# Editing a nanobody against a pyridoxamine 5'-phosphate oxidase family protein

The starting design is a 121-residue nanobody that sits against a largely loop-and-helix surface of a pyridoxamine 5'-phosphate oxidase family protein from Thermoplasmata. All structures and effects described here come from computation, not experiment.

Target: MAKLTQQMADIFRNNKTIMLATASKDGVPNVAPMGMVILQDDLETIWIVDNYMNKTLCNLLDNPVCAISVVEPGTPPISFEFKGDVTIENSGADYEKAVAFAHSKSDKYPANNLLKIRIKEIYNETPGPGAGSKV

Starting design: QWQLVESGGGLVQAGGSLRLSCTASGFTFSMNSMAWYRQTAGNEREWVAFIFPGGNTNYAKSVKGRFTISRDNAKNTVYLQMNSLKPEDTAVYYCATFEGDYSGDEPDLYWGQGTPVTVSS

The two are predicted to dock like this:
């Protein structure tokens, strides 16, 4: 388990879209943008609402791990990588909260699954001293 | 090229059942989500049901408990079992899919030709 600092949380929440990386069991990568993302108050869990996932969902059903990259633009840019394990829900109280979140943006969204990401490792990817180090 | 062909529509009495089929070609069927939409006269198409890789499903409120979406990856086919049909279920039913992964704006959908369903009282 790894916990985001307040700085990491601020950068995460300021990103309209995060990049979610997954891979098949054979190591074939996929990266896709995600816009319905909620960093939980524990700063250890990330929720993503699945409206229109194909390859990402295929990967996670077979290989339930992911990586997320966030970047705050600047000179230099501030950047982190979050690596975690994924569980997928389509019923229950947490799922119903995720449906409500999606429908607060538009009732057209099917809100098909909730991805729950438990953060395991965090890496500093900001250029300069400490770039690439585990936090 | 991506192709979706619906079948199984027709005329049925209220309270009856129909099973729609959609055969797909031109993409890796097992890796794509499949959906049914419907369109009543003078209205936009509305989603009815989704089925995802791995078999997870979701339904519009108006059909939940009455309709069942399923898929057979070996036959590249998605089904819609429609039970307890009502006159308001009268519509043209469309099979649909989309490419890519996205949790924001709606993707461009690929459509079949549609199969008409009429539910009489």

Numbering is sequential along each chain, and residues are the binder's unless assigned to the target. The third binding loop, CDR3, lies along target Y52 to T56, while S33 in CDR1 hydrogen-bonds to target M53 and N54. CDR2 rests against target L57, C58, P110 and N112. Each mutant is made from, and compared with, the best design so far, called the reference.

## 1. D105M

D105 in CDR3 only grazes target Y52 and Y109. Would D105M be a stronger or a weaker candidate?

Neither; it is predicted to be equivalent, so the reference stands. Methionine grazes the same tyrosines, suggesting that the charge here matters little.

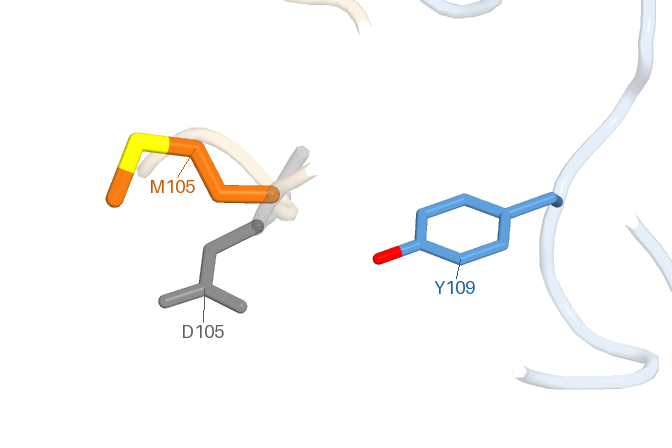
D105M beside target Y109, with the old side chain gray, the new one orange and the target blue. Dashes in these pictures mark polar contacts in a single prediction; the description keeps to bonds found in a majority of the models.

## 2. P53W

P53 in CDR2 rests against target C58, in a helix. Is binding enhanced by P53W?

No, predicted binding is diminished. The mutant cannot be placed reliably, perhaps because tryptophan needs much more room than proline.

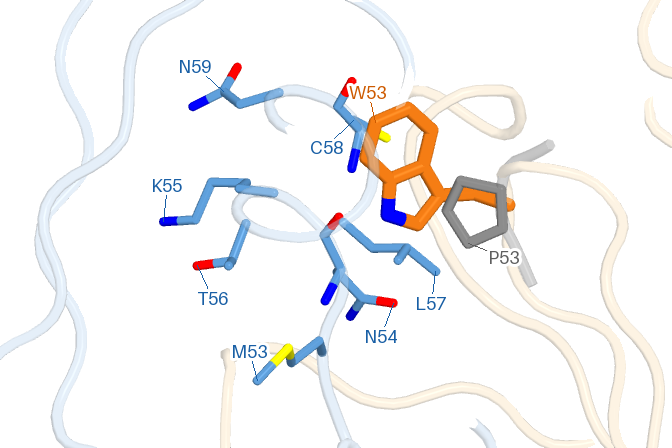
P53W laid onto the reference's pose, with target M53 to N59.

## 3. N56D+N58R+G104Y

In CDR2, N56 brushes target N90 and N113, and N58 hydrogen-bonds to the backbone of target P110. In CDR3, G104's backbone bonds to target Y109. What's the verdict on N56D+N58R+G104Y?

Unfavourable, with weaker predicted binding and an uncertain pose. Arginine may be too long to keep N58's bond, but any of the edits could be responsible.

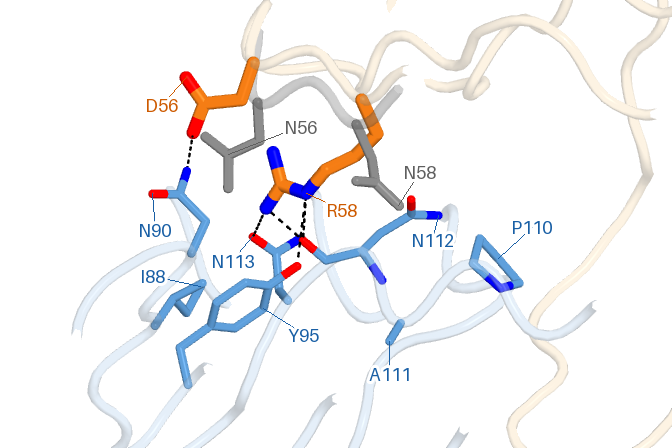
N58R and N56D near target N90 and P110 to N113.

## 4. D101N

D101 in CDR3 hydrogen-bonds to target N30 and the backbone of target N54, K55 and T56, and lies against target A32 and M53. Would D101N bind more strongly or more weakly?

Far more weakly, the prediction says, with no dependable pose. Aspartate's two oxygens probably accept bonds from a cluster of backbone NH groups. Asparagine keeps the size but loses the charge and swaps one acceptor for a donor.

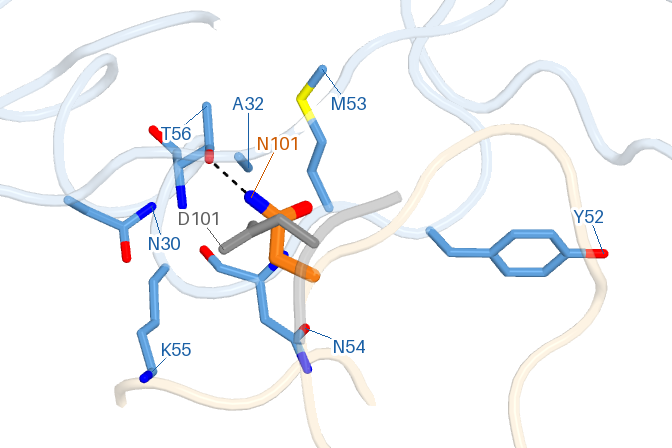
D101N among target N30, A32 and Y52 to T56.

## 5. S33P+E99R+Y102F

S33 bonds to target M53 and N54. In CDR3, E99 skims target N54, and Y102 pairs backbone to backbone with target Y52. Does S33P+E99R+Y102F enhance binding?

No, computed binding is greatly diminished, and the new contacts are unresolved. S33P is a plausible cause, though untested alone, since proline lacks both serine's hydroxyl and its backbone NH.

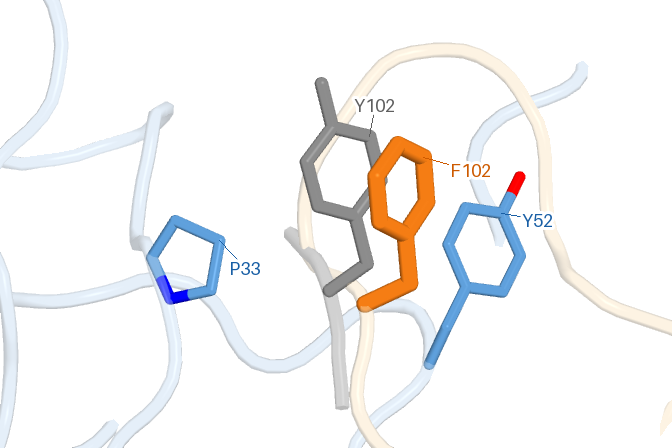
Y102F with target P33 and Y52.

## 6. F52I+G54M+D101Y

In CDR2, F52 lies against target L57 and N112, and G54 just reaches target L61. D101 holds the target's backbone. What's the verdict on F52I+G54M+D101Y?

Very unfavourable: predicted binding is far weaker, and no clear pose emerges. Given D101N, losing the aspartate could suffice, which leaves the CDR2 edits hard to judge.

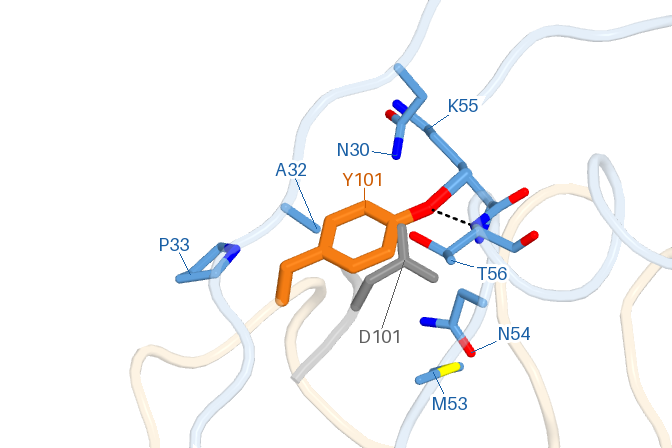
D101Y with target N30, P33 and M53 to T56.

## 7. D101W

D101 tucks against target M53 to T56. Would D101W make a stronger or a weaker candidate?

A far weaker one, by prediction, with no settled placement. The bulky indole presumably cannot replace a compact, charged hydrogen-bond acceptor.

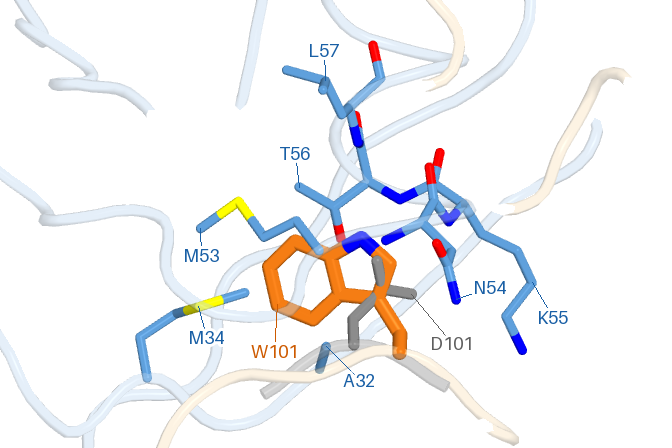
D101W laid onto the reference's pose, with target A32, M34 and M53 to L57.

## 8. M31I

M31 in CDR1 lightly touches target N54, K55 and C58. Is binding enhanced by M31I?

No, modelled binding is diminished, and the pose is doubtful. Such faint contacts do not explain the loss, though isoleucine's branching near the backbone might disturb the loop.

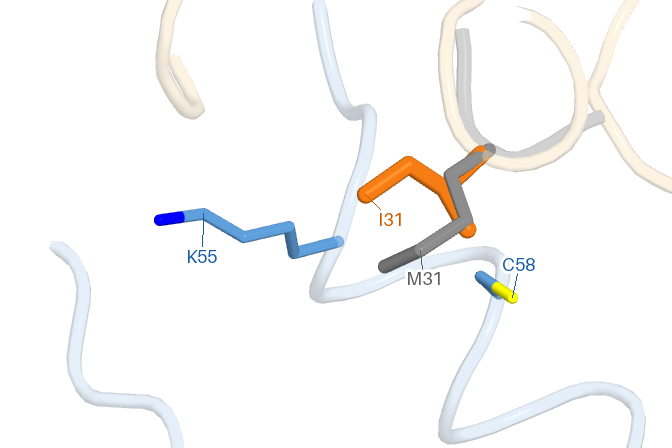
M31I near target K55 and C58.

## 9. N58W+G100W+D101E

N58 bonds to target P110, G100's backbone to target N54, and D101 to target N30 and N54 to T56. What's the verdict on N58W+G100W+D101E?

Unfavourable: binding is expected to weaken, and the contacts cannot be read reliably. Glutamate keeps the charge but may carry it too far, and the tryptophans may crowd the interface.

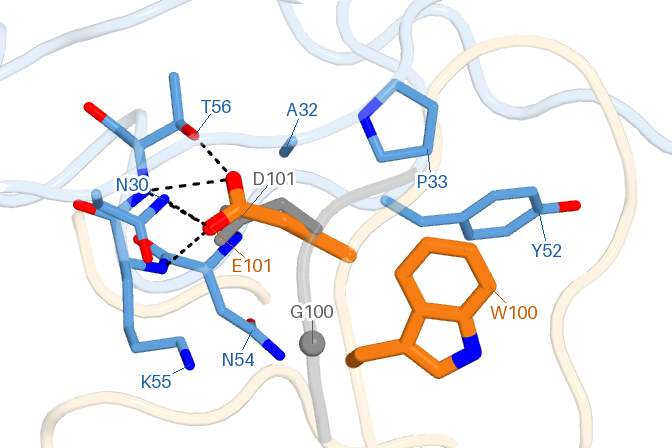
D101E and G100W with target N30, Y52 and N54 to T56.

## 10. G104F+D105P+P107L

In CDR3, G104 bonds to target Y109, D105 makes only glancing contact, and P107 leans on target Y52. Would G104F+D105P+P107L be stronger or weaker?

Weaker, it is predicted, and without a trustworthy pose. Adding one proline and removing another could reshape the loop, but no single edit can be blamed.

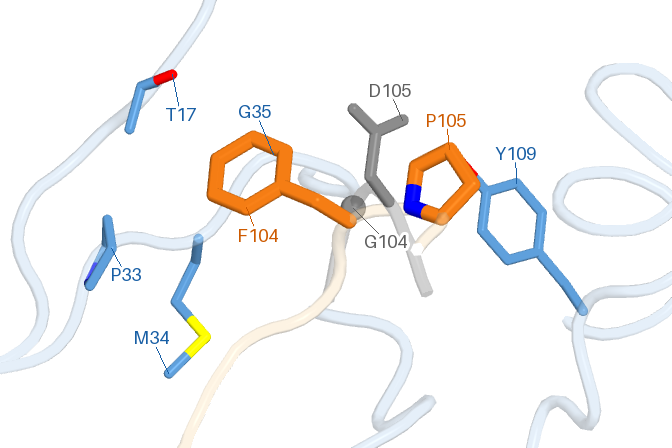
G104F and D105P with target T17, P33 to G35 and Y109.

## 11. F98T

F98 in CDR3 presses against target Y52 and N54, and its backbone bonds to the latter. Does F98T enhance binding?

No, predicted binding is diminished. The placement is uncertain, but threonine is probably too small to replace the ring's packing.

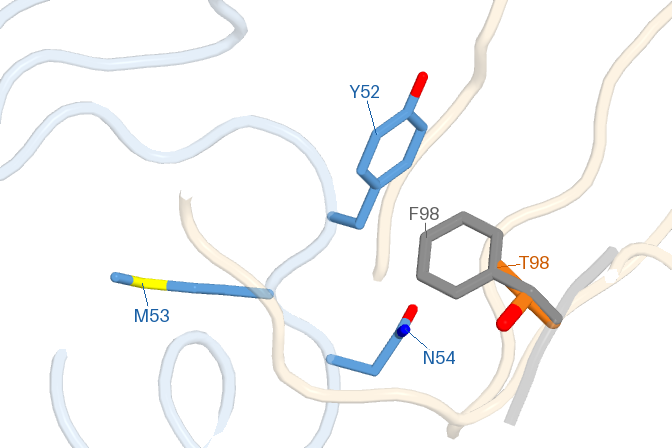
F98T beside target Y52, M53 and N54.

## 12. D101L+S103I+G104W

D101 bonds to the target's N54 to T56 backbone, S103 to target G35, M36 and N51, and G104 to target Y109. What's the verdict on D101L+S103I+G104W?

Strongly unfavourable, with much weaker computed binding and no convincing pose. Leucine and isoleucine side chains cannot hydrogen-bond, and losing D101 may again be explanation enough.

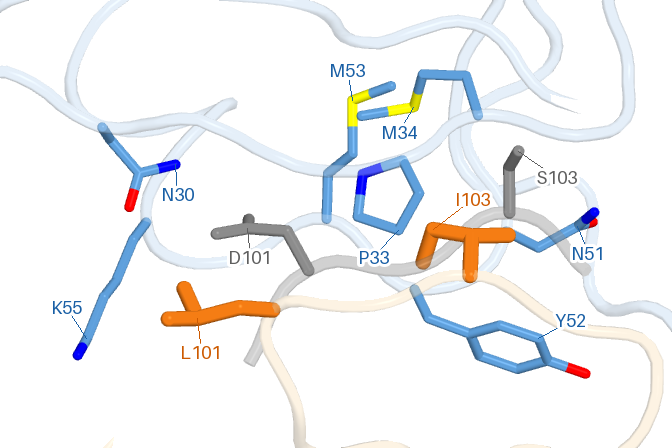
D101L and S103I with target N30, M34, N51 and M53.

## 13. F98Y+Y102I+G104F

F98 lies against target Y52 and N54, while the backbones of Y102 and G104 bond to target Y52 and Y109 respectively. Would F98Y+Y102I+G104F be a stronger or a weaker candidate?

Stronger, the prediction suggests, and it becomes the reference. Y98 keeps the ring's contacts, I102 keeps the backbone pairing, and F104 now covers target T17, P33 and G35. Nearby, E99 takes over G100's backbone bond to target N54, and S103 bonds to the backbone of target P33 instead of G35.

The added nonpolar packing may help, but F104 cannot take sole credit: it also appeared, with different partners, in the unfavourable mutant 10.

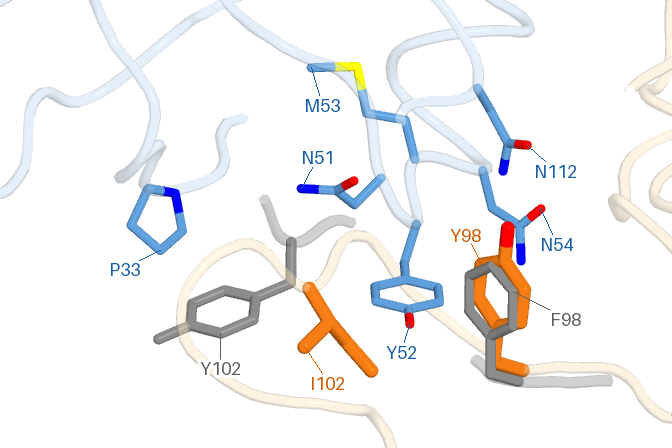
F98Y and Y102I with target P33, N51 to N54 and N112.

## 14. P53F

In the new reference, P53 still meets target C58. Is binding enhanced by P53F?

No, predicted binding falls sharply, and the mutant has no reliable pose. Both aromatic replacements fare poorly, suggesting that this spot needs proline's compactness or its hold on the loop's shape.

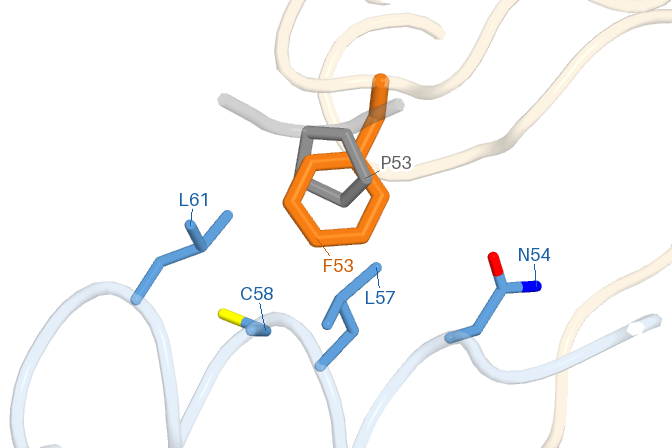
P53F with target N54, L57, C58 and L61.

## 15. S103F+F104H+E106L

In CDR3, S103 bonds to target P33, F104 covers target T17, P33 and G35, and E106 rests on target K108. What's the verdict on S103F+F104H+E106L?

Unfavourable, with weaker modelled binding. F103 trades the hydrogen bond for packing against target P33, H104 leaves its patch and merely brushes target Y52, and L106 finds no lasting contact. The bond to target N54 reverts from E99 to G100. The new packing probably fails to repay the losses.

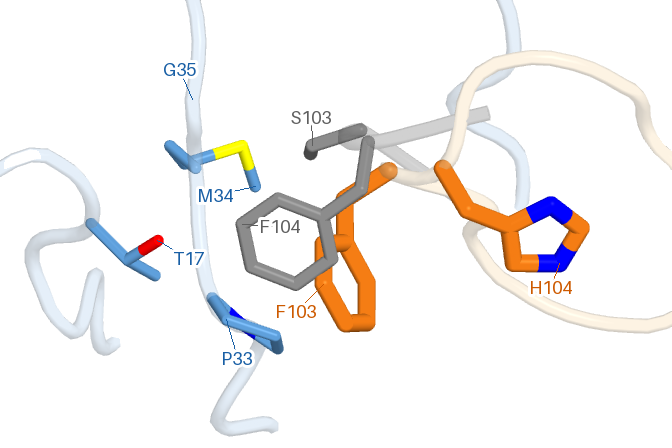
F104H and S103F with target T17 and P33 to G35.

## 16. F29V

F29 in CDR1 makes no consistent contact with the target. Would F29V be a stronger or a weaker candidate?

Stronger, by prediction, so the edit is kept. V29 has no steady contact either, but N32 gains a hydrogen bond to target N54, and S33 trades one bond to that residue for packing. N58 settles against target N112, while E106 leaves target K108. The effect seems indirect, perhaps a repositioning of CDR1.

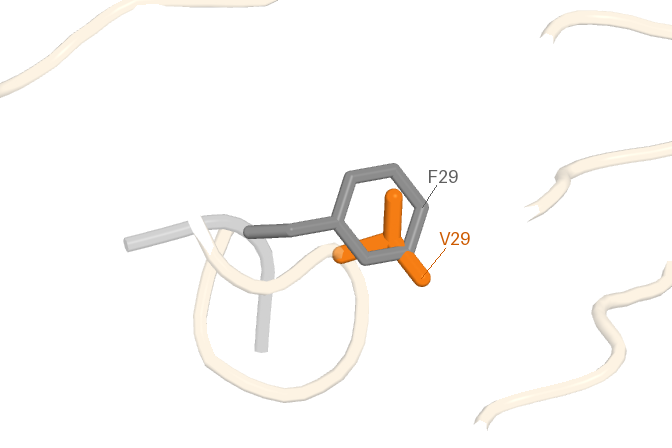
F29V, with no target residue near enough to draw.

## The resulting design and what this target wants

The best design carries F29V+F98Y+Y102I+G104F. It is predicted to bind far better than the start, with moderate confidence in its modelled interface.

Final design: QWQLVESGGGLVQAGGSLRLSCTASGFTVSMNSMAWYRQTAGNEREWVAFIFPGGNTNYAKSVKGRFTISRDNAKNTVYLQMNSLKPEDTAVYYCATYEGDISFDEPDLYWGQGTPVTVSS

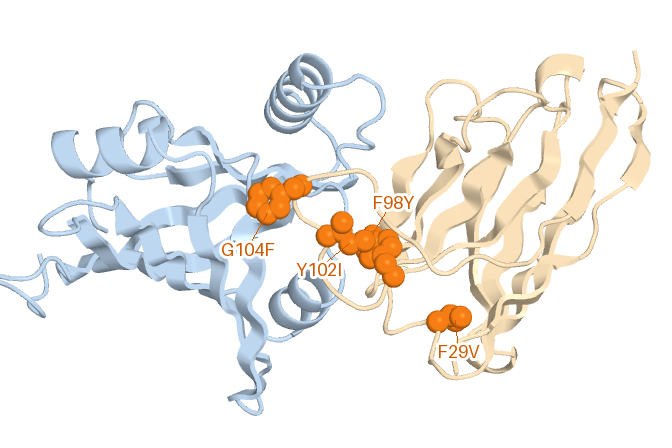
The final complex, with the target pale blue, the binder pale orange and the edited side chains as orange spheres.

Above all, the predictions favour aspartate at binder position 101, facing the backbone of target N54 to T56. Around it, N32 and S33 supply polar contacts to target N54, and an aromatic ring at 98 lies against target Y52. Position 102 bonds through its backbone with either tyrosine or isoleucine. In CDR2, compact P53 suits target C58, while the rings of F50 and F52 and the amide of N58 meet the surface around target P110 and N112.

The predictions also favour valine over phenylalanine at 29 and, alongside Y98 and I102, a small polar S103 with F104 over target T17 and P33. They argue against replacing D101, even with asparagine, and against large rings at 53, threonine at 98 and isoleucine at 31.